# Editing a minibinder against a VapC family toxin

The target was a type II toxin-antitoxin system VapC family toxin from Cytophagales.

Target sequence: MGTAYLLDTNAISKGLRGLFSEDGLAFFRSVVDTEANFSVITRIELLGFNPEDSKTEQTFQLFISEGYEYELTEEIVQATINLRKTVKIKLPDAIIAATALVHKMTLVSDNDTDFLRVPKLKYVNPARL

Starting binder: NHHFPFMVRLMIRMLQVHLAEVLEANGVKVEGPVELSDETMEEIEELSKIFNFKEFVDYIESL

Predicted structure:
């Protein structure tokens, strides 16, 4: 058990919908089969969006119920505050990045624009595999 | 009770929810998770190796 991964909302949505290349999907499967970790922010975003259809919403609900959710702890709050002092990044993304930093996880996302600017954040984009 | 990889567990739950919906649509009250046969479990494990959401939904609806 080497690297632990944290998945953001788009990584989960695209991974489940098959919206990555064969290599990106293989990576997504290997990550979730090891540990499907995500932030409470990702639950809010994934389930709070107006659903396209009941099957998609049901799949997301089941994914959340089977995975491991990281809470917004005081340690993560402080890491988020510090990050936002030095990086122009929207609050949900800052919380997700801070969660990965605090728990020493590699973030899985397709948002290169924001996450490549975060110092010391380990990051993988399945779309570039 | 075996510890399945995440994708297998997700697919099991999706099928169980679908079968419960079909049973309830036919007037059968479902209490608890629908039990799956060994043959169905083996098929889910094979499908999980090449997971495709659309393909798995098609499989579920064919049952």

Every structure here was generated by a model, and every effect on binding was predicted from those structures rather than measured.

## The second helix

We began with Thr40Val in the binder's second helix, and the ranking was essentially unchanged. Neither threonine nor the similarly sized valine made lasting contact with the target, so the starting design remained our baseline.

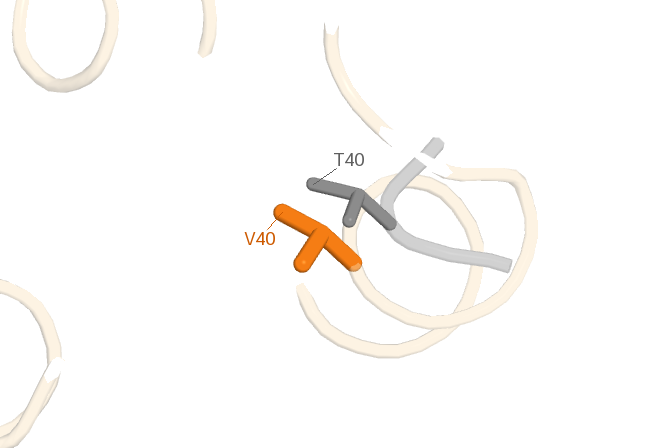
Thr40Val, with the old side chain in gray and the new in orange; target residues, blue in close-ups, are too distant to appear here. Each close-up shows one of several predicted models, with close polar atoms joined by dashes; the description keeps to bonds found in a majority of the models.

## In and beside the first helix

With Leu10Phe, the modelled interface deteriorated. Leucine, in the binder's first helix, had nestled against the target's Leu62 and Phe63. This variant could not be placed reliably, so we could only suspect that the larger ring fitted that hydrophobic patch poorly.

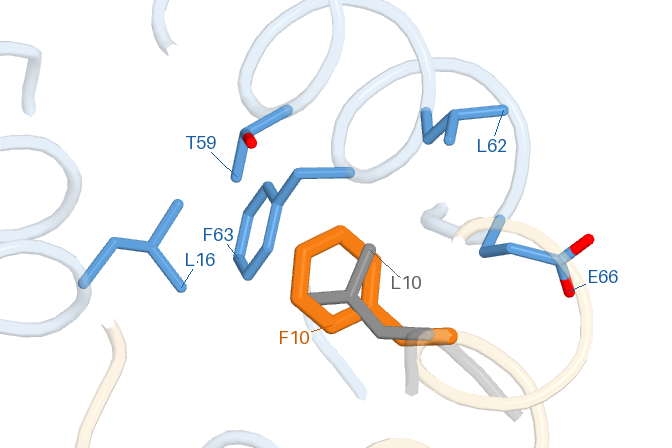
Leu10Phe, with target residues Leu16, Thr59, Leu62, Phe63 and Glu66.

Phe6Met, a turn earlier, also ranked lower. Phenylalanine had rested against the target's Val32, Ala36, Phe63 and Glu66, with a backbone hydrogen bond to Asp33. The variant's pose was too uncertain to read, but perhaps a flexible chain could not stand in for a broad, flat ring.

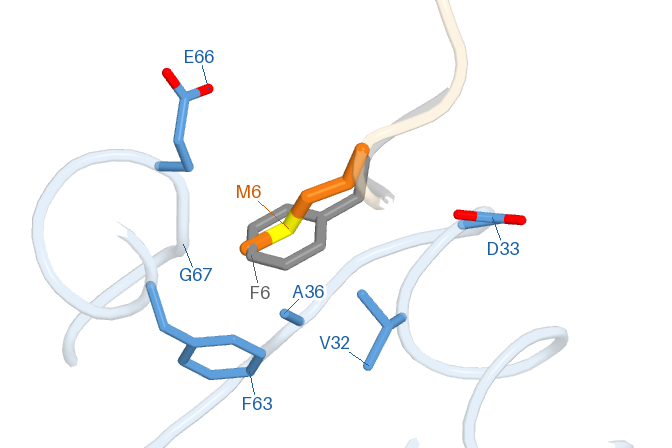
Phe6Met, with target residues including Val32, Ala36, Phe63 and Glu66.

At the same position, Phe6Glu was predicted to bind worse. Again no trustworthy pose emerged. A plausible reason was that it replaced the ring with a negative charge in a largely hydrophobic site flanked by the target's acidic Asp33 and Glu66.

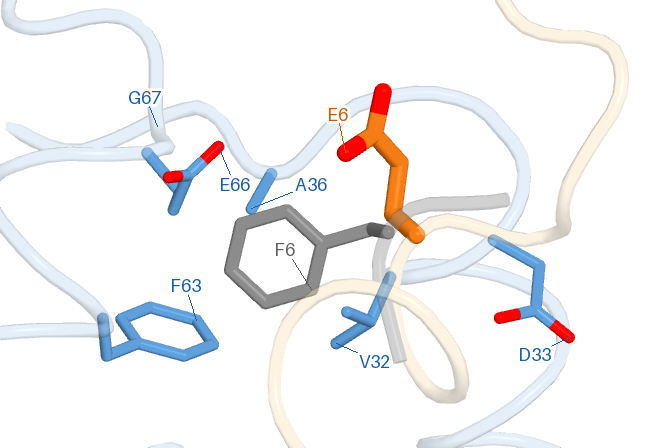
Phe6Glu, with target residues including Val32, Asp33, Phe63 and Glu66.

Pro5Arg, in the loop leading into that helix, made no appreciable difference to the ranking. Arginine kept proline's contact with the target's Asp33 and added a salt bridge to it. Binder Met7 also reached target Arg29, and binder Phe53 reached target Lys55. Extra contacts did not guarantee a predicted gain, and proline stayed.

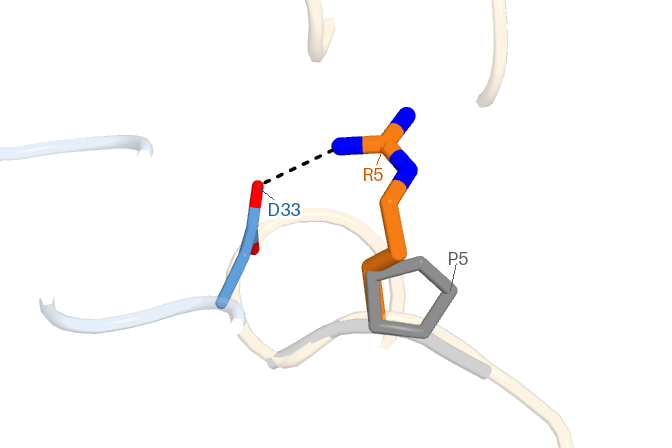
Pro5Arg beside the target's Asp33.

## The periphery

Lys49Arg ranked about level with the baseline. This second-helix lysine had only grazed the target's Arg29, and arginine kept the same charge while finding no stable partner. The edit was not retained.

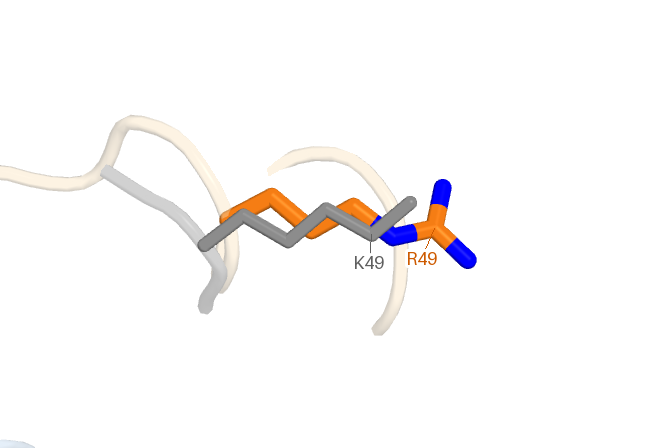
Lys49Arg, with no target residue near enough to show.

Predicted binding also held steady with Glu21Thr, farther along the first helix. Glutamate had formed a hydrogen bond with the target's Gln58, which the shorter threonine lost. That bond seemed dispensable here, perhaps because water could replace it. The baseline kept Glu21.

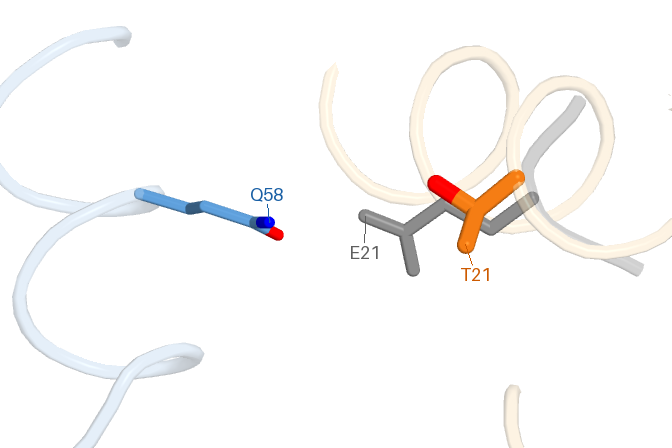
Glu21Thr beside the target's Gln58.

Glu45Lys brought a predicted gain and became the new baseline. Neither residue at this second-helix position had persistent contact with the target, so contacts did not explain the result. Reversing the charge might have altered longer-range electrostatics or interactions within the binder.

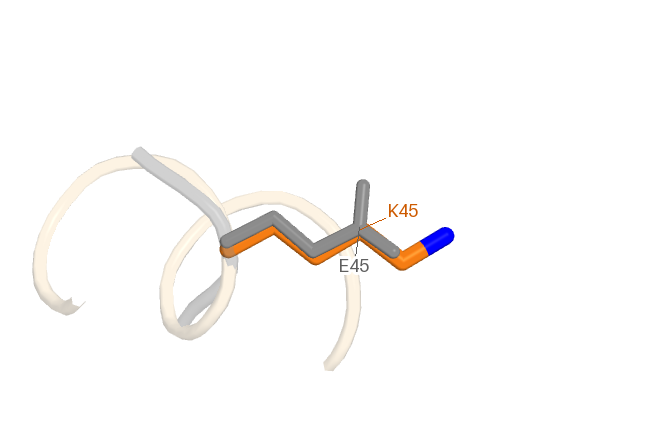
Glu45Lys, with no target residue within drawing range.

## The third helix and the loop before it

With Glu61Ile, the modelled interface improved greatly, and the edit joined Lys45 in the baseline. In the starting design, this third-helix glutamate had formed a salt bridge with the target's Lys55, but after Glu45Lys it only brushed that residue. Isoleucine settled against Lys55 instead. Remember that lysine has a long hydrocarbon stem beneath its charge, which may have suited a nonpolar neighbour.

The changes spread, too. Binder Met14 and Val17 gained contact with target Gln58, binder Met7 traded its packing against target Val32 and Asp33 for Phe28, and binder His18 lost a hydrogen bond to target Lys55. Some of the benefit may have come from this wider resettling.

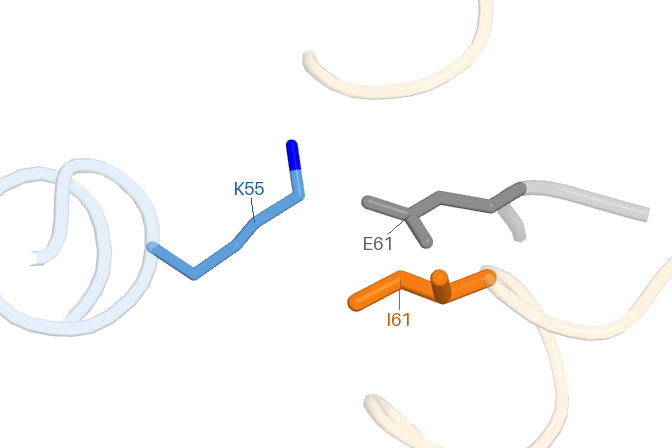
Glu61Ile beside the target's Lys55.

Asn52Tyr, in the preceding loop, ranked far lower and was dropped. Asparagine had scarcely reached the target's Leu25, whereas tyrosine lay against it. Elsewhere, binder Met7 left target Phe28 for Leu16, Arg29 and Val32, while binder Met14 and Val17 lost target Thr59 and Gln58, respectively. The bulky ring may have won its local contact at the expense of the first helix's fit.

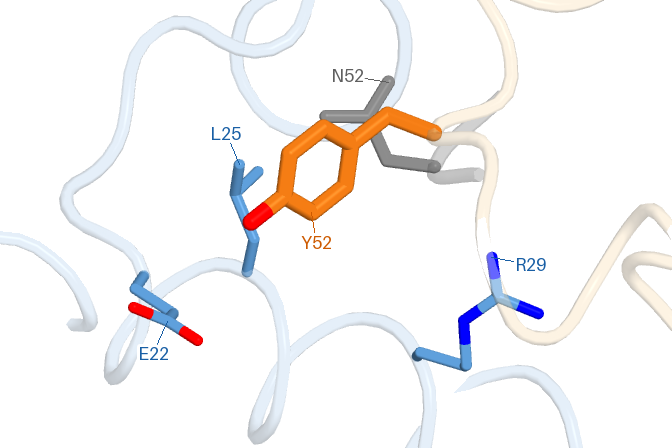
Asn52Tyr, with target residues Glu22, Leu25 and Arg29.

## The central patch and its surroundings

Leu10Phe came up again, now on the baseline carrying Lys45 and Ile61, and produced a large predicted loss. This time we could read the pose. Phenylalanine kept leucine's contacts with the target's Leu62 and Phe63 and added Leu16 and Thr59.

Around it, binder Phe53 lost target Thr59 and gained Phe28, binder Met7 moved from target Phe28 to Arg29, and binder Met14 lost target Gln58. Binder Arg9 gained a hydrogen bond to the backbone of target Glu66. Both results for this edit were consistent with a ring too bulky to fit without disturbing its neighbours.

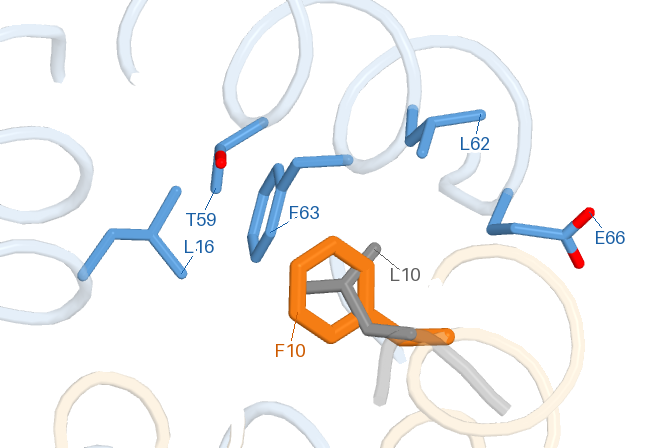
Leu10Phe among the target's Leu16, Thr59, Leu62, Phe63 and Glu66.

Met41Lys, back on the second helix, was predicted to boost binding and was carried forward. Neither side chain engaged the target steadily, so contacts again offered no explanation. Like Glu45Lys, it made this helix more positive, which might have suited a target with more acidic than basic residues. But Pro5Arg had added positive charge elsewhere without benefit, so charge alone was no rule.

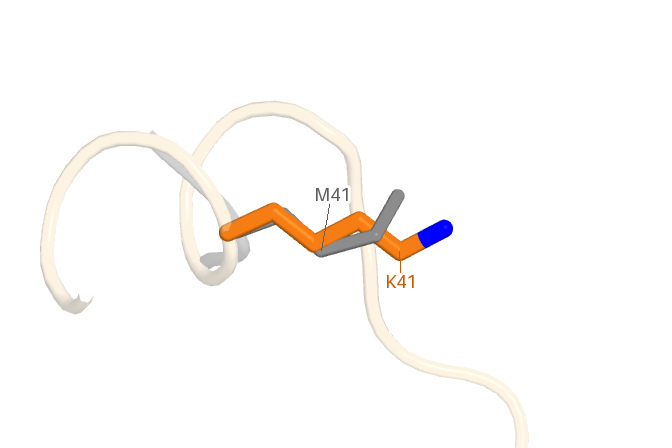
Met41Lys, with no target residue close enough to appear.

Arg13Leu left the ranking about where it was and was not adopted. From the first helix, arginine had lain along the target's Leu62 and Glu66, with a hydrogen bond to Ser65 and a salt bridge to Glu66. Leucine preserved the packing and lost both polar links, while binder His18 regained its hydrogen bond to target Lys55. Either packing mattered most here, or the changes offset each other.

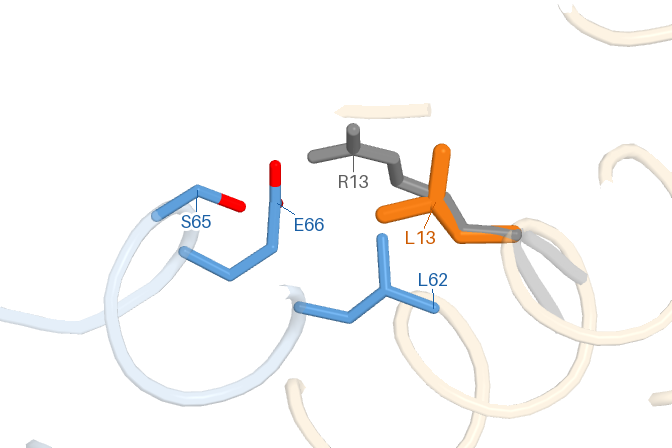
Arg13Leu, with target residues Leu62, Ser65 and Glu66.

Phe6Gln was predicted to diminish binding, so phenylalanine stayed. Glutamine still touched the target's Val32 and Glu66, kept the backbone hydrogen bond to Asp33, and added one to the backbone of Glu66. But it lost target Ala36 and Phe63. New contacts from binder Met7, Leu10 and His18 apparently did not compensate. Together with methionine and glutamate, this suggested that the site favored a large hydrophobic ring.

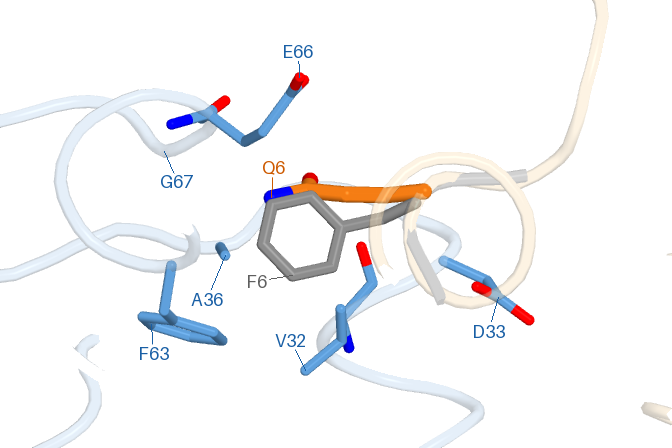
Phe6Gln, with target residues including Val32, Asp33, Ala36, Phe63 and Glu66.

For Leu10Ile, the prediction was neutral, and leucine remained. Isoleucine held on to the target's Leu62 and exchanged Phe63 for Glu66. The position seemed to tolerate a differently branched side chain of the same size, though it had not tolerated phenylalanine.

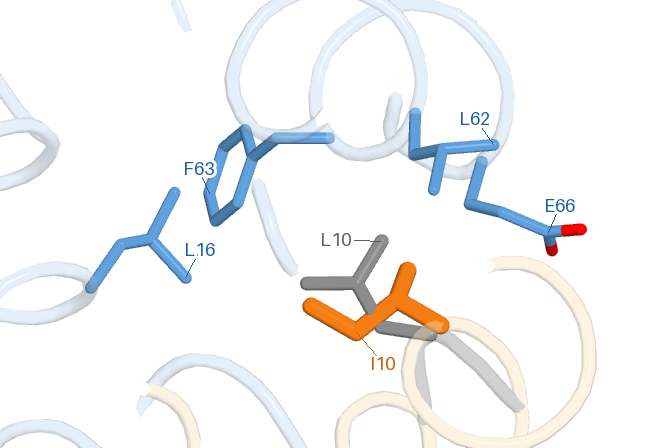
Leu10Ile, with target residues Leu16, Leu62, Phe63 and Glu66.

## The loop between the second and third helices

With Phe51Glu, the modelled interface deteriorated sharply. Phenylalanine had leaned on the target's Leu16 in the starting design, but in this baseline it only skimmed target Arg29, and glutamate found no lasting partner. Those local contacts hardly explained so large a loss.

Farther away, binder Met7 slipped from target Phe28 back to Val32 and Asp33, binder Met14 lost target Gln58, and binder Lys54 lost target Arg17. The ring may have supported the binder's own structure, holding other residues in position.

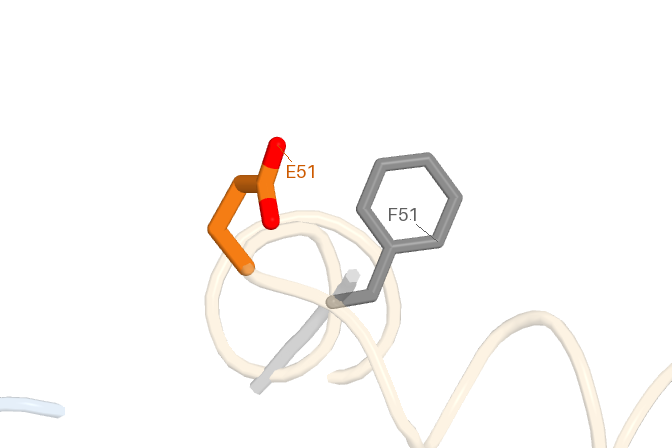
Phe51Glu, with the old binder overlaid on the new pose and no target residue near enough to show.

## What this target wanted from a binder

The best design overall combined Met41Lys, Glu45Lys and Glu61Ile. It ranked far higher than the start, and its interface was predicted with confidence.

Final binder: NHHFPFMVRLMIRMLQVHLAEVLEANGVKVEGPVELSDETKEEIKELSKIFNFKEFVDYIISL

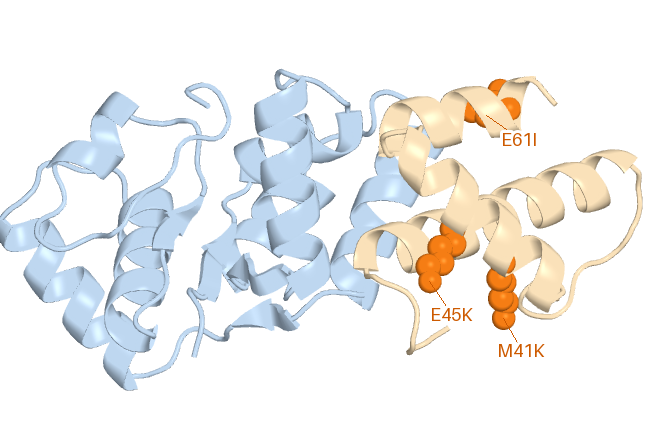
The whole final complex, with the target in pale blue, the binder in pale orange and the side chains changed from the start as orange spheres.

So what did the predictions favor? At the centre, they favored well-fitted hydrophobic side chains on the binder's first helix: an aromatic ring at position 6 against target Val32, Ala36, Phe63 and Glu66, and leucine or isoleucine at position 10 against target Leu62. Binder Met7, Met14, Val17 and Phe53 extended that surface, though none was edited.

Beyond the centre, they favored nonpolar isoleucine at binder position 61 beside target Lys55, and lysines at positions 41 and 45, away from direct contact. The polar links of binder Arg13 and Glu21 appeared replaceable when tested.

The things to avoid in the binder were methionine, glutamate or glutamine at position 6, the bulk of phenylalanine at 10 or tyrosine at 52, and glutamate in place of Phe51. All three large predicted losses came with binder Met7 leaving target Phe28 and binder Met14 losing a contact. That did not prove cause, but it suggested that preserving the fit of the whole interface mattered more than adding a local contact.